A methionine on one helix of the endoribonuclease YbeY, from an unclassified Lachnospiraceae bacterium, offers a hydrophobic foothold among acidic neighbors. It lies at one end of the site addressed here by an 89-residue minibinder. All structures and outcomes are computed, with the effect of each edit inferred from a predicted complex rather than measured.

Target sequence: MVVIEENVEFKTDFDKQKIAEDVVKSILLKEGCPFDCEVDILITDSEEVKEYNKEYRDIDKTTDVLSFPNLEWEAPADFESINVEDLEMSVNPETELTILGEICLNKDRIISQAEEYGHSIKREYAFLIAHSMLHLLGYDHIKEDEAKVMEEKQAAYLEELGIKR

Starting binder sequence: MKSEALLRAVLKRASEESRDRVFDALENGSVDEAVEAMVEAYVEVLRKRRRKIYSTPDPSIGGPGPFEGMRKRRFTNFARRRVREVRAQ

This is the structural model for those sequences.
């Protein structure tokens, strides 16, 4: 289940909800998630993301996406090692789904990066969600070998969904 | 059931003072007073819970971020239902 809130108008020629659901469902299935999940998405702009970065990370710069995992991972997608208390604290009490985490998307960067990289806004939107989903599952890209794993997974998931460059 | 596990986890992690306020309000307070005490305990615990925040280039550690409001609204709605259920018995 994906919940999307838009703090700013993000006009698209595609169904943002359906694309987000398709990406999230595919990744959870492929990574072996054993429970029903919710992912909450906030769509905003460069100014608001800069404010969040300054407030929560002490970084006075905007970025394309902020990812807020609710689970602490010993290894990427290691669902067997999850602390029971983390699962209990991650419940949406209205739906009883586990909130895997939250994703904050910068629509201005989605638009500019799609143009810069030479692919559709739909492709960039799906890419940033897929990237964030891997972070929510404990993948990181600080080390070179970790970055390669994430890049390969992101590309594979988008190709499987038929989301072209 | 999972929502009850959430409430139990919140009360376990809340300060003794917050826990005492919740139980006193459940026994002696209005519905609104009990809900307020439960929500205050939840927000206290949520803010103490540090989590990694990912962005390019590097992650950092922070609190609930821009999602505190959404979490608070959901818990408030649940808390109101739960208090009314307890008192209808």
């Amino acid at each position: 289940m994906v919940v999307i809130e838009e703090n700013v108008e993000f006009k698209t020629d595609f169904d943002k909800q359906k694309i987000a659901e398709d990406v999230v469902k595919s990744i959870l299935l492929k990574e072996g998630c054993p429970f029903d999940c919710e992912v909450d998405i906030l769509i905003t702009d460069s100014e608001e993301v800069k404010e969040y970065n300054k407030e929560y990370r002490d970084i006075d710069k905007t970025t394309d996406v902020l990812s807020f995992p609710n689970l602490e991972w010993e290894a990427p997608a290691d669902f067997e090692s999850i602390n029971v208390e983390d699962l209990e604290m991650s419940v949406n009490p209205e739906t009883e789904l586990t909130i895997l985490g939250e994703i904050c998307l910068n629509k201005d960067r989605i638009i500019s990066q799609a143009e810069e990289y030479g692919h559709s806004i739909k492709r960039e939107y799906a890419f940033l969600i897929a990237h964030s989903m891997l972070h929510l599952l404990g993948y990181d890209h600080i080390k070179e070998d970790e970055a390669k794993v994430m890049e390969e997974k992101q590309a594979a998931y988008l190709e499987e969904l038929g989301i072209k460059r | 059931m999972k929502s009850e596990a959430l409430l139990r986890a919140v009360l376990k992690r809340a300060s003794e003072e917050s826990r005492d306020r919740v139980f006193d309000a459940l026994e002696n307070g209005s519905v609104d007073e009990a809900v307020e005490a439960m929500v205050e305990a939840y927000v206290e615990v949520l803010r103490k819970r540090r989590r990694k925040i990912y962005s390019t280039p590097d992650p950092s550690i922070g609190g609930p971020g821009p999602f505190e409001g959404m979490r608070k609204r959901r818990f408030t709605n649940f808390a109101r239902r739960r208090v009314r259920e307890v008192r209808a018995q």

The binder's first helix covers that methionine, Met89. A strand and loop of the binder run past the target's Ser67 and Phe68, and its fourth helix lies across a sheet bearing the target's Glu38, Asp40 and Glu102. Each mutant is compared with the parent, the best design up to that point.

With proline 57 to glutamate, the binder is expected to bind more tightly. This loop proline only grazes the target's His141, and the glutamate lies just as lightly against Lys61, Thr63 and His141. Nearby, the binder's Thr56 settles against the target's Asp64, and its Arg51 gains hydrogen bonds to the target backbone, although its Arg49 loses contacts. A freer loop and a negative charge near Lys61 may both help. The mutant becomes the parent.

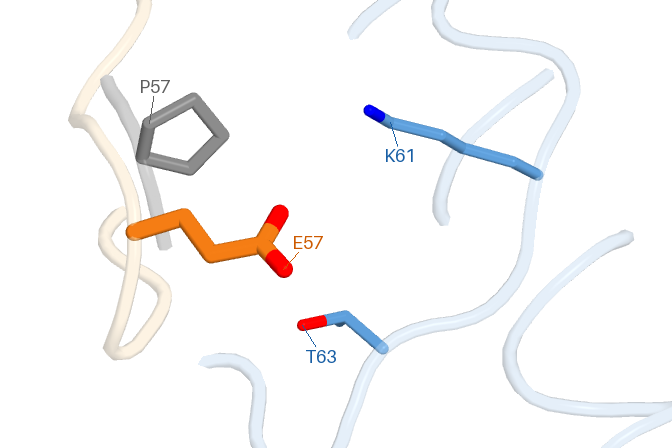
Proline 57 to glutamate beside the target's Lys61 and Thr63, with the old side chain in gray, the new one in orange and target residues in blue. Each close-up shows one of several predicted models, with close polar atoms joined by dashes; only those that persist from model to model count as bonds in the text.

The binder with proline 64 to lysine and phenylalanine 67 to histidine is predicted to be a hit comparable to the parent. The loop proline rests on the target's Tyr56, which the lysine merely brushes. In the fourth helix, histidine keeps the phenylalanine's contacts with the target's Phe68 and Glu102, and exchanges Asp40 and Leu42 for Tyr52. A flat ring may be enough here, though the two edits could mask each other. The parent stays.

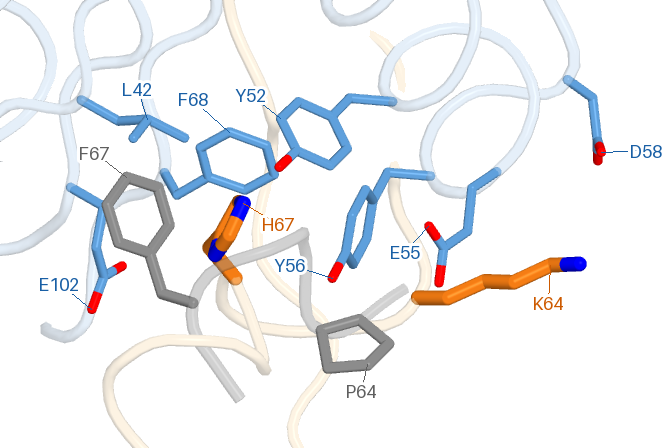
Proline 64 to lysine and phenylalanine 67 to histidine, with the target's Leu42, Tyr52, Tyr56, Phe68 and Glu102.

As for methionine 1 to lysine with phenylalanine 67 to serine, the binder is modelled to hold the target more loosely. Both residues at position 1 hardly reach the target's Glu96. Serine 67 retains only Glu102, leaving the target's Asp40, Leu42 and Phe68 without the ring that lay across them. That lost cover is the likelier cause, although the edits are not separated. Neither is kept.

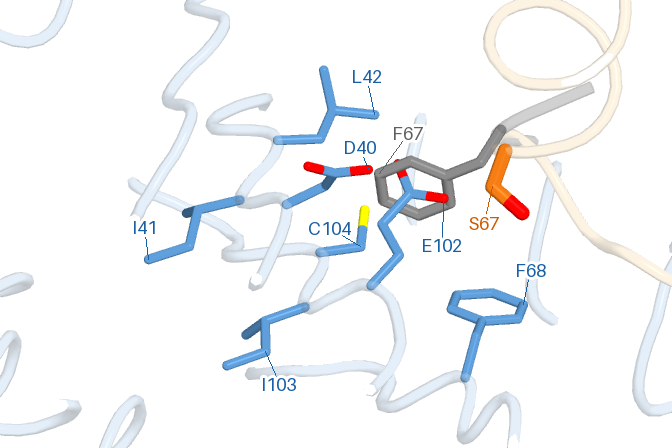
Phenylalanine 67 to serine, with the target's Asp40, Leu42, Phe68 and Glu102.

With serine 60 to threonine, the binder is expected to bind about as tightly as the parent. Both hydroxyl-bearing residues, in the binder's second strand, form a hydrogen bond with the target's Arg57. The added methyl group finds no new partner, and the serine stays.

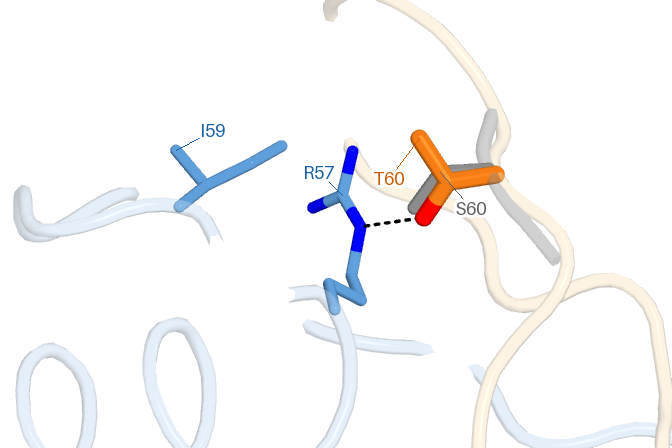
Serine 60 to threonine near the target's Arg57 and Ile59.

The binder with methionine 1 to phenylalanine and isoleucine 53 to alanine is a weaker predicted hit. Position 1 again makes only glancing contact with the target's Glu96. Ile53, in the binder's first strand, fits against the target's Tyr56, Arg57 and Phe68, and alanine no longer reaches Tyr56. The smaller side chain probably underfills this aromatic surface, though the other edit may contribute. The parent is retained.

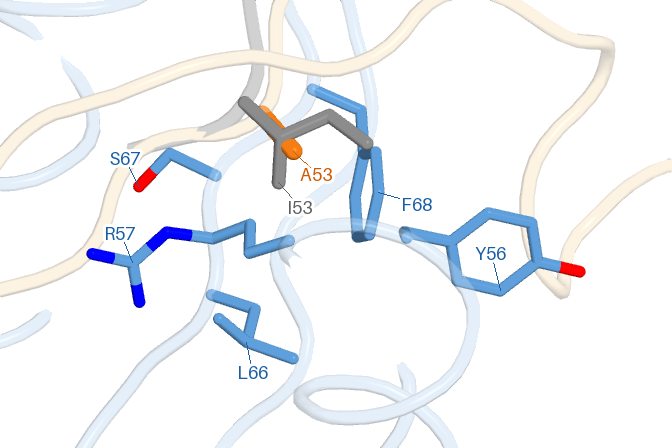
Isoleucine 53 to alanine, with the target's Tyr56, Arg57 and Phe68.

For arginine 51 to aspartate with phenylalanine 75 to alanine, the model has the binder holding on far more loosely. Arg51, in the first strand, forms hydrogen bonds with the target's Asn70 and the backbone of Phe68 and Pro69, and a salt bridge with Glu102. Aspartate keeps none of these and brings negative charge toward an acidic surface. Position 75, in the fourth helix, scarcely meets the target's Pro93 in either form. The charge reversal is the more evident suspect, but losing the ring could also unsettle the binder's fold. Both edits are dropped.

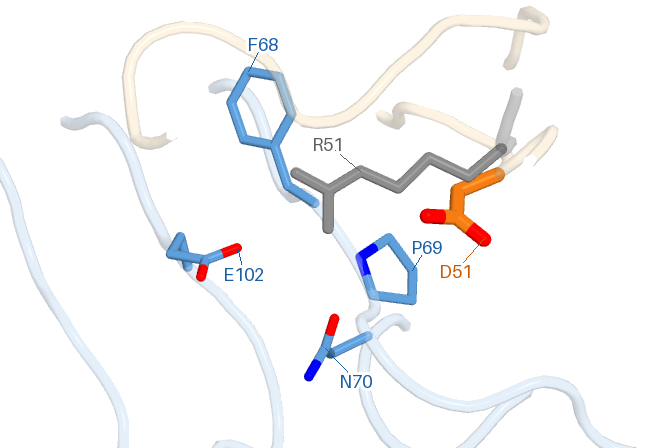
Arginine 51 to aspartate, with the target's Phe68, Pro69, Asn70 and Glu102.

With serine 3 to tryptophan and lysine 52 to aspartate, the binder is expected to bind much less tightly. Ser3, at the start of the first helix, touches the target's Pro93 and bonds to Glu96 through both backbone and side chain. Tryptophan keeps hydrogen bonding to Glu96 but loses the rest. In the first strand, aspartate gives up the salt bridge between Lys52 and the target's Asp140 and may repel that residue. Either edit could account for the decline, and neither is kept.

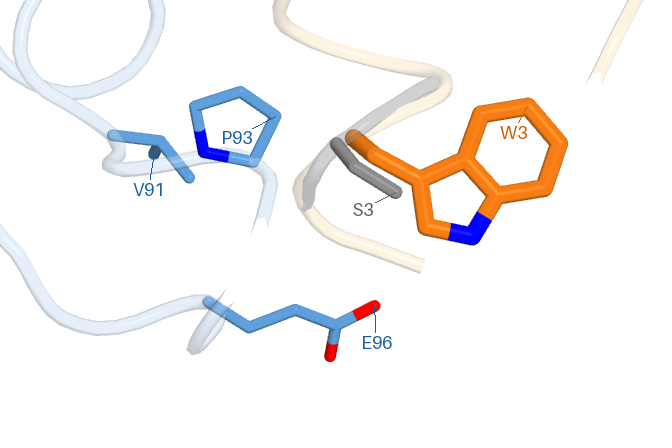
Serine 3 to tryptophan, with the target's Val91, Pro93 and Glu96.

The binder with leucine 6 to phenylalanine and arginine 13 to leucine is predicted to be a weaker hit than the parent. Both positions lie in the first helix. Phenylalanine keeps the contacts of Leu6 with the target's Met89 and Pro93 and adds Val91. Leucine 13 still meets Met89 but cannot replace the arginine's salt bridges to the target's Glu85 and Asp86. This mutant alone cannot distinguish an ill-fitting ring from a missing charge. The parent stays.

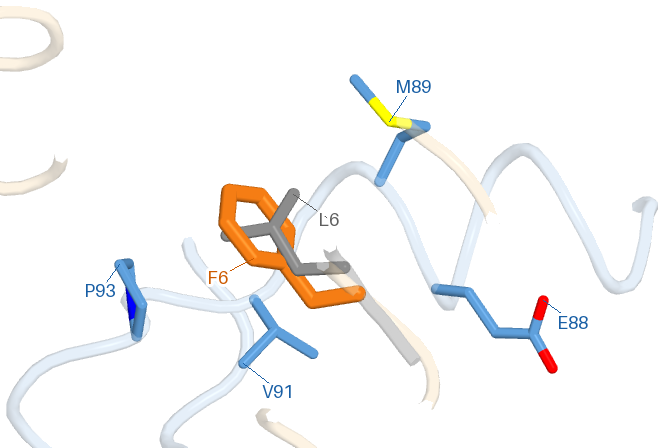
Leucine 6 to phenylalanine, with the target's Glu88, Met89, Val91 and Pro93.

As for arginine 71 to tyrosine, the binder is modelled to hold the target much as the parent does. From the fourth helix, the arginine forms a hydrogen bond with the target's Asn70 and a salt bridge with Glu102. Tyrosine instead forms hydrogen bonds with Asp40 and Glu102 and lays its ring against them and Ile99. A long, neutral hydrogen-bond donor can apparently stand in for the charge. With no gain, the arginine remains.

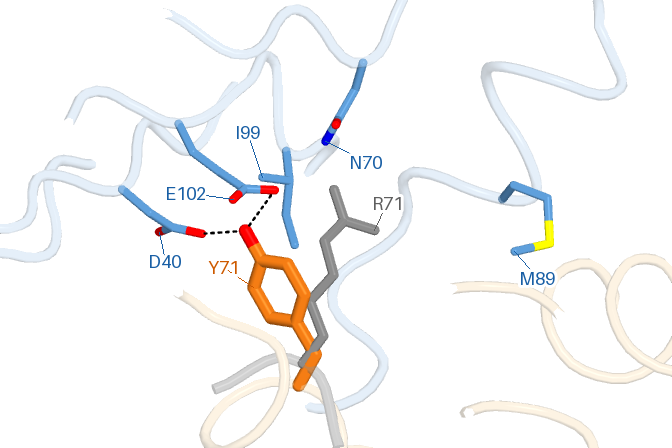
Arginine 71 to tyrosine, with the target's Asp40, Asn70, Ile99 and Glu102.

With alanine 9 to valine and arginine 13 to leucine, the binder is expected to bind more tightly. In the first helix, Ala9 touches only the target's Met89, whereas valine also reaches Glu85 and Glu88. Leucine 13 gives up the arginine's salt bridges and barely skims the target. Meanwhile the binder's Tyr42 and Arg49 close in on Met89, and Arg49 pairs with the target's Asp86. Fuller enclosure of the methionine plausibly outweighs the lost charge. Since leucine 13 appears in both a weaker and a stronger mutant, its partner edit seems to matter. Both edits pass into the new parent.

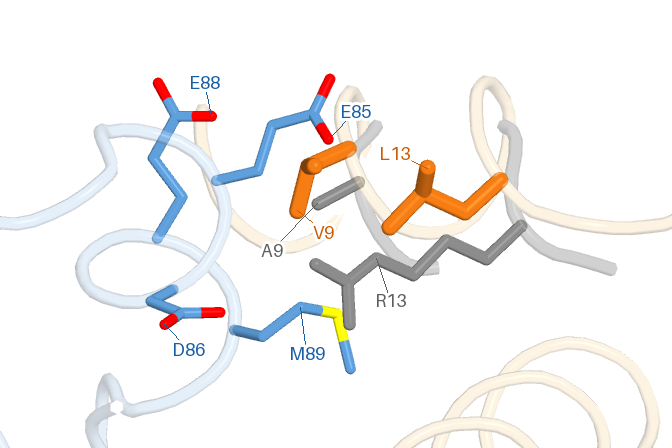
Alanine 9 to valine and arginine 13 to leucine, with the target's Glu85, Asp86, Glu88 and Met89.

The binder with arginine 51 to leucine is a weaker predicted hit. In the new parent, Arg51 has shifted to form a hydrogen bond with the backbone of the target's Asn70 and salt bridges with Glu72 and Asp86. Leucine leans against Asn70 and Glu72 but makes no polar bonds, so bulk alone seems insufficient. The edit is dropped.

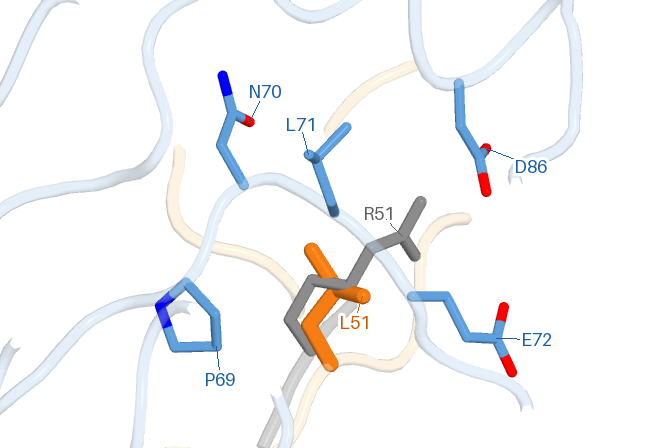
Arginine 51 to leucine, with the target's Asn70, Glu72 and Asp86.

For arginine 51 to valine, the model again gives a looser hold than the parent's. Valine is a good strand former, but it is short and only grazes the target's Pro69. The arginine's links to Asn70, Glu72 and Asp86 all disappear, which probably explains the result. The parent is unchanged.

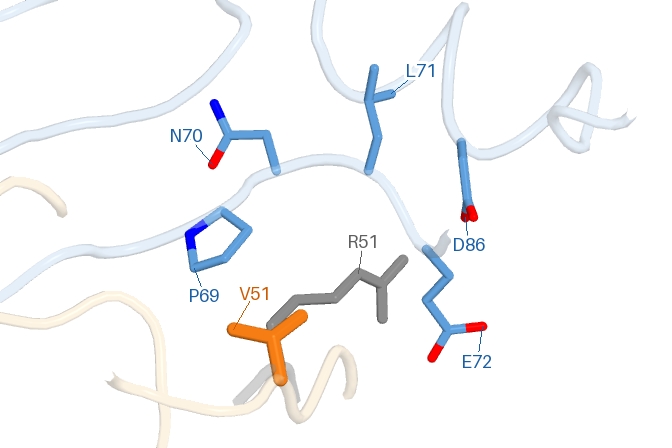
Arginine 51 to valine, with the target's Pro69, Asn70, Glu72 and Asp86.

With arginine 51 to glutamine, the binder is expected to bind less tightly. Glutamine does form hydrogen bonds, to the target's Asn70 and the backbone of Pro69, but it cannot form the salt bridges. Taken together, the variants at this position suggest that it needs positive charge with a long reach. Arg51 stays.

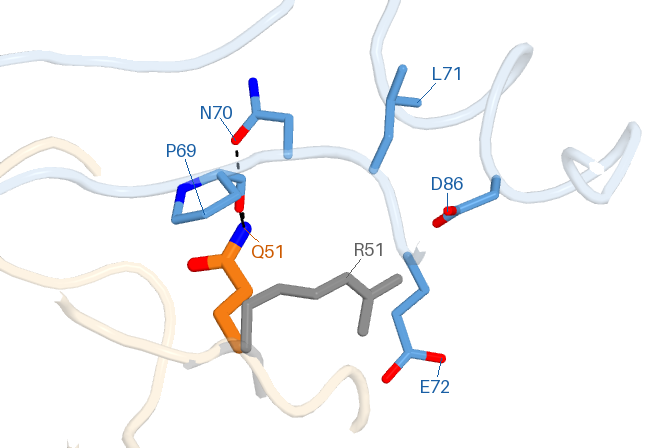
Arginine 51 to glutamine, with the target's Pro69, Asn70, Glu72 and Asp86.

The binder with leucine 6 to histidine is predicted to be a weaker hit. Histidine keeps the leucine's contacts with the target's Met89 and Pro93, and adds Val91 and a hydrogen bond to the backbone of Glu88. In the fourth helix, however, the binder's Met70 and Arg74 each lose some contact. Like phenylalanine earlier, histidine touches more of the target without benefit, so a rigid ring may fit this hydrophobic spot less well than leucine. The edit is not kept.

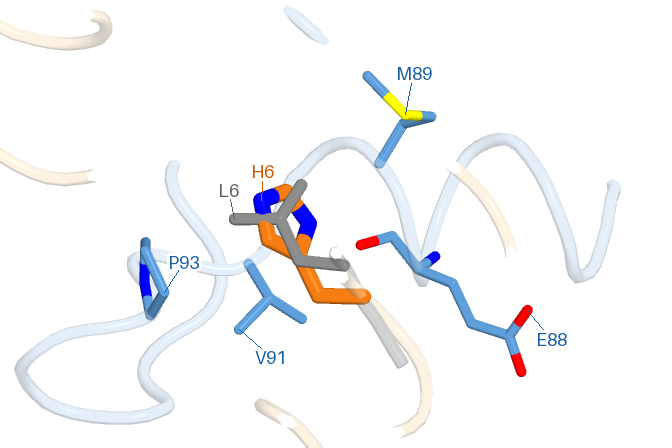
Leucine 6 to histidine, with the target's Glu88, Met89, Val91 and Pro93.

As for proline 59 to alanine, the binder is modelled to hold the target more tightly. Both residues sit in the second strand against the target's Ile142, so the direct contact explains little. The binder's Ser55 trades a hydrogen bond to the target's Arg57 for one from its own backbone to His141, and Arg49 gains one to the target's Asn70. Removing the proline ring may let the adjoining loop settle more favorably. The mutant becomes the parent.

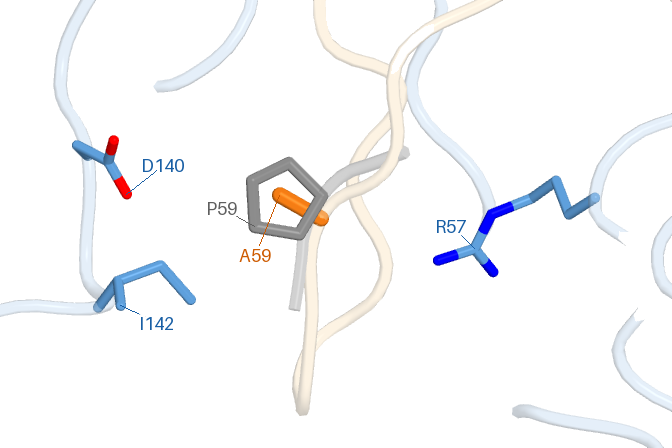
Proline 59 to alanine, with the target's Arg57, Asp140 and Ile142.

With arginine 71 to threonine, the binder is expected to bind far less tightly. Threonine forms a hydrogen bond with the target's Glu102 but loses the salt bridge and the bond to Asn70. The binder's Arg49 also loses its bond to the Asn70 side chain. Because neutral tyrosine is tolerated in an earlier parent, lost reach and bulk probably matter more than charge alone. The arginine is retained.

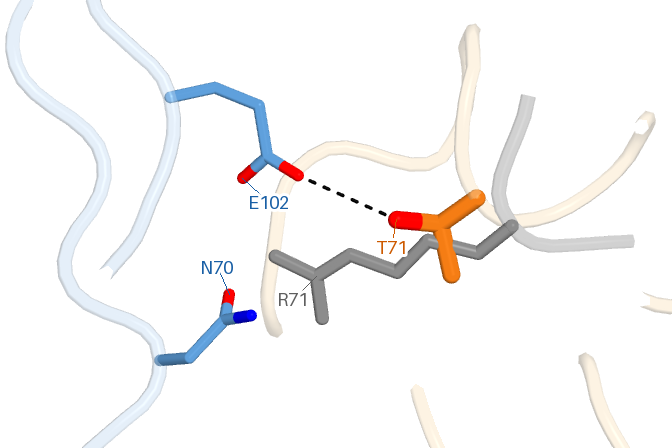
Arginine 71 to threonine, with the target's Asn70 and Glu102.

The best design overall carries alanine 9 to valine, arginine 13 to leucine, proline 57 to glutamate and proline 59 to alanine. It is predicted to bind far better than the starting binder, and its interface is modelled with confidence.

Final binder sequence: MKSEALLRVVLKLASEESRDRVFDALENGSVDEAVEAMVEAYVEVLRKRRRKIYSTEDASIGGPGPFEGMRKRRFTNFARRRVREVRAQ

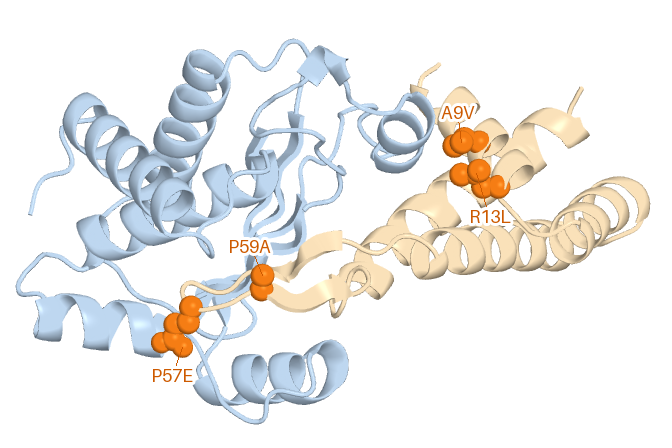
The final complex, with the target in pale blue, the binder in pale orange and the side chains that differ from the start as orange spheres.

Against this target, the predictions favor a snug hydrophobic collar around Met89, supplied by the binder's Leu6, Val9, Val10, Tyr42 and Val45. They also favor a ring at binder position 67 and a substantial aliphatic side chain at 53, both against the target's Phe68, though that evidence comes from paired edits. In the loop and strand beyond, they prefer glutamate at 57, which ends up paired with the target's Lys61, and alanine at 59 over the original prolines. Serine and threonine serve equally at 60.

The target's acidic residues call for long side chains that donate hydrogen bonds. The predictions favor arginine at binder position 51, near the target's Glu72 and Asp86, and arginine or tyrosine at 71, facing Glu102. The binder's Arg49, Lys52 and Arg74 add salt bridges, and Ser3 bonds to the target's Glu96, though none of these is tested alone. The models disfavor neutral replacements at 51, a short side chain at 71 and rings at 6, and, less certainly, aspartate at 51 or 52 and great bulk at 3.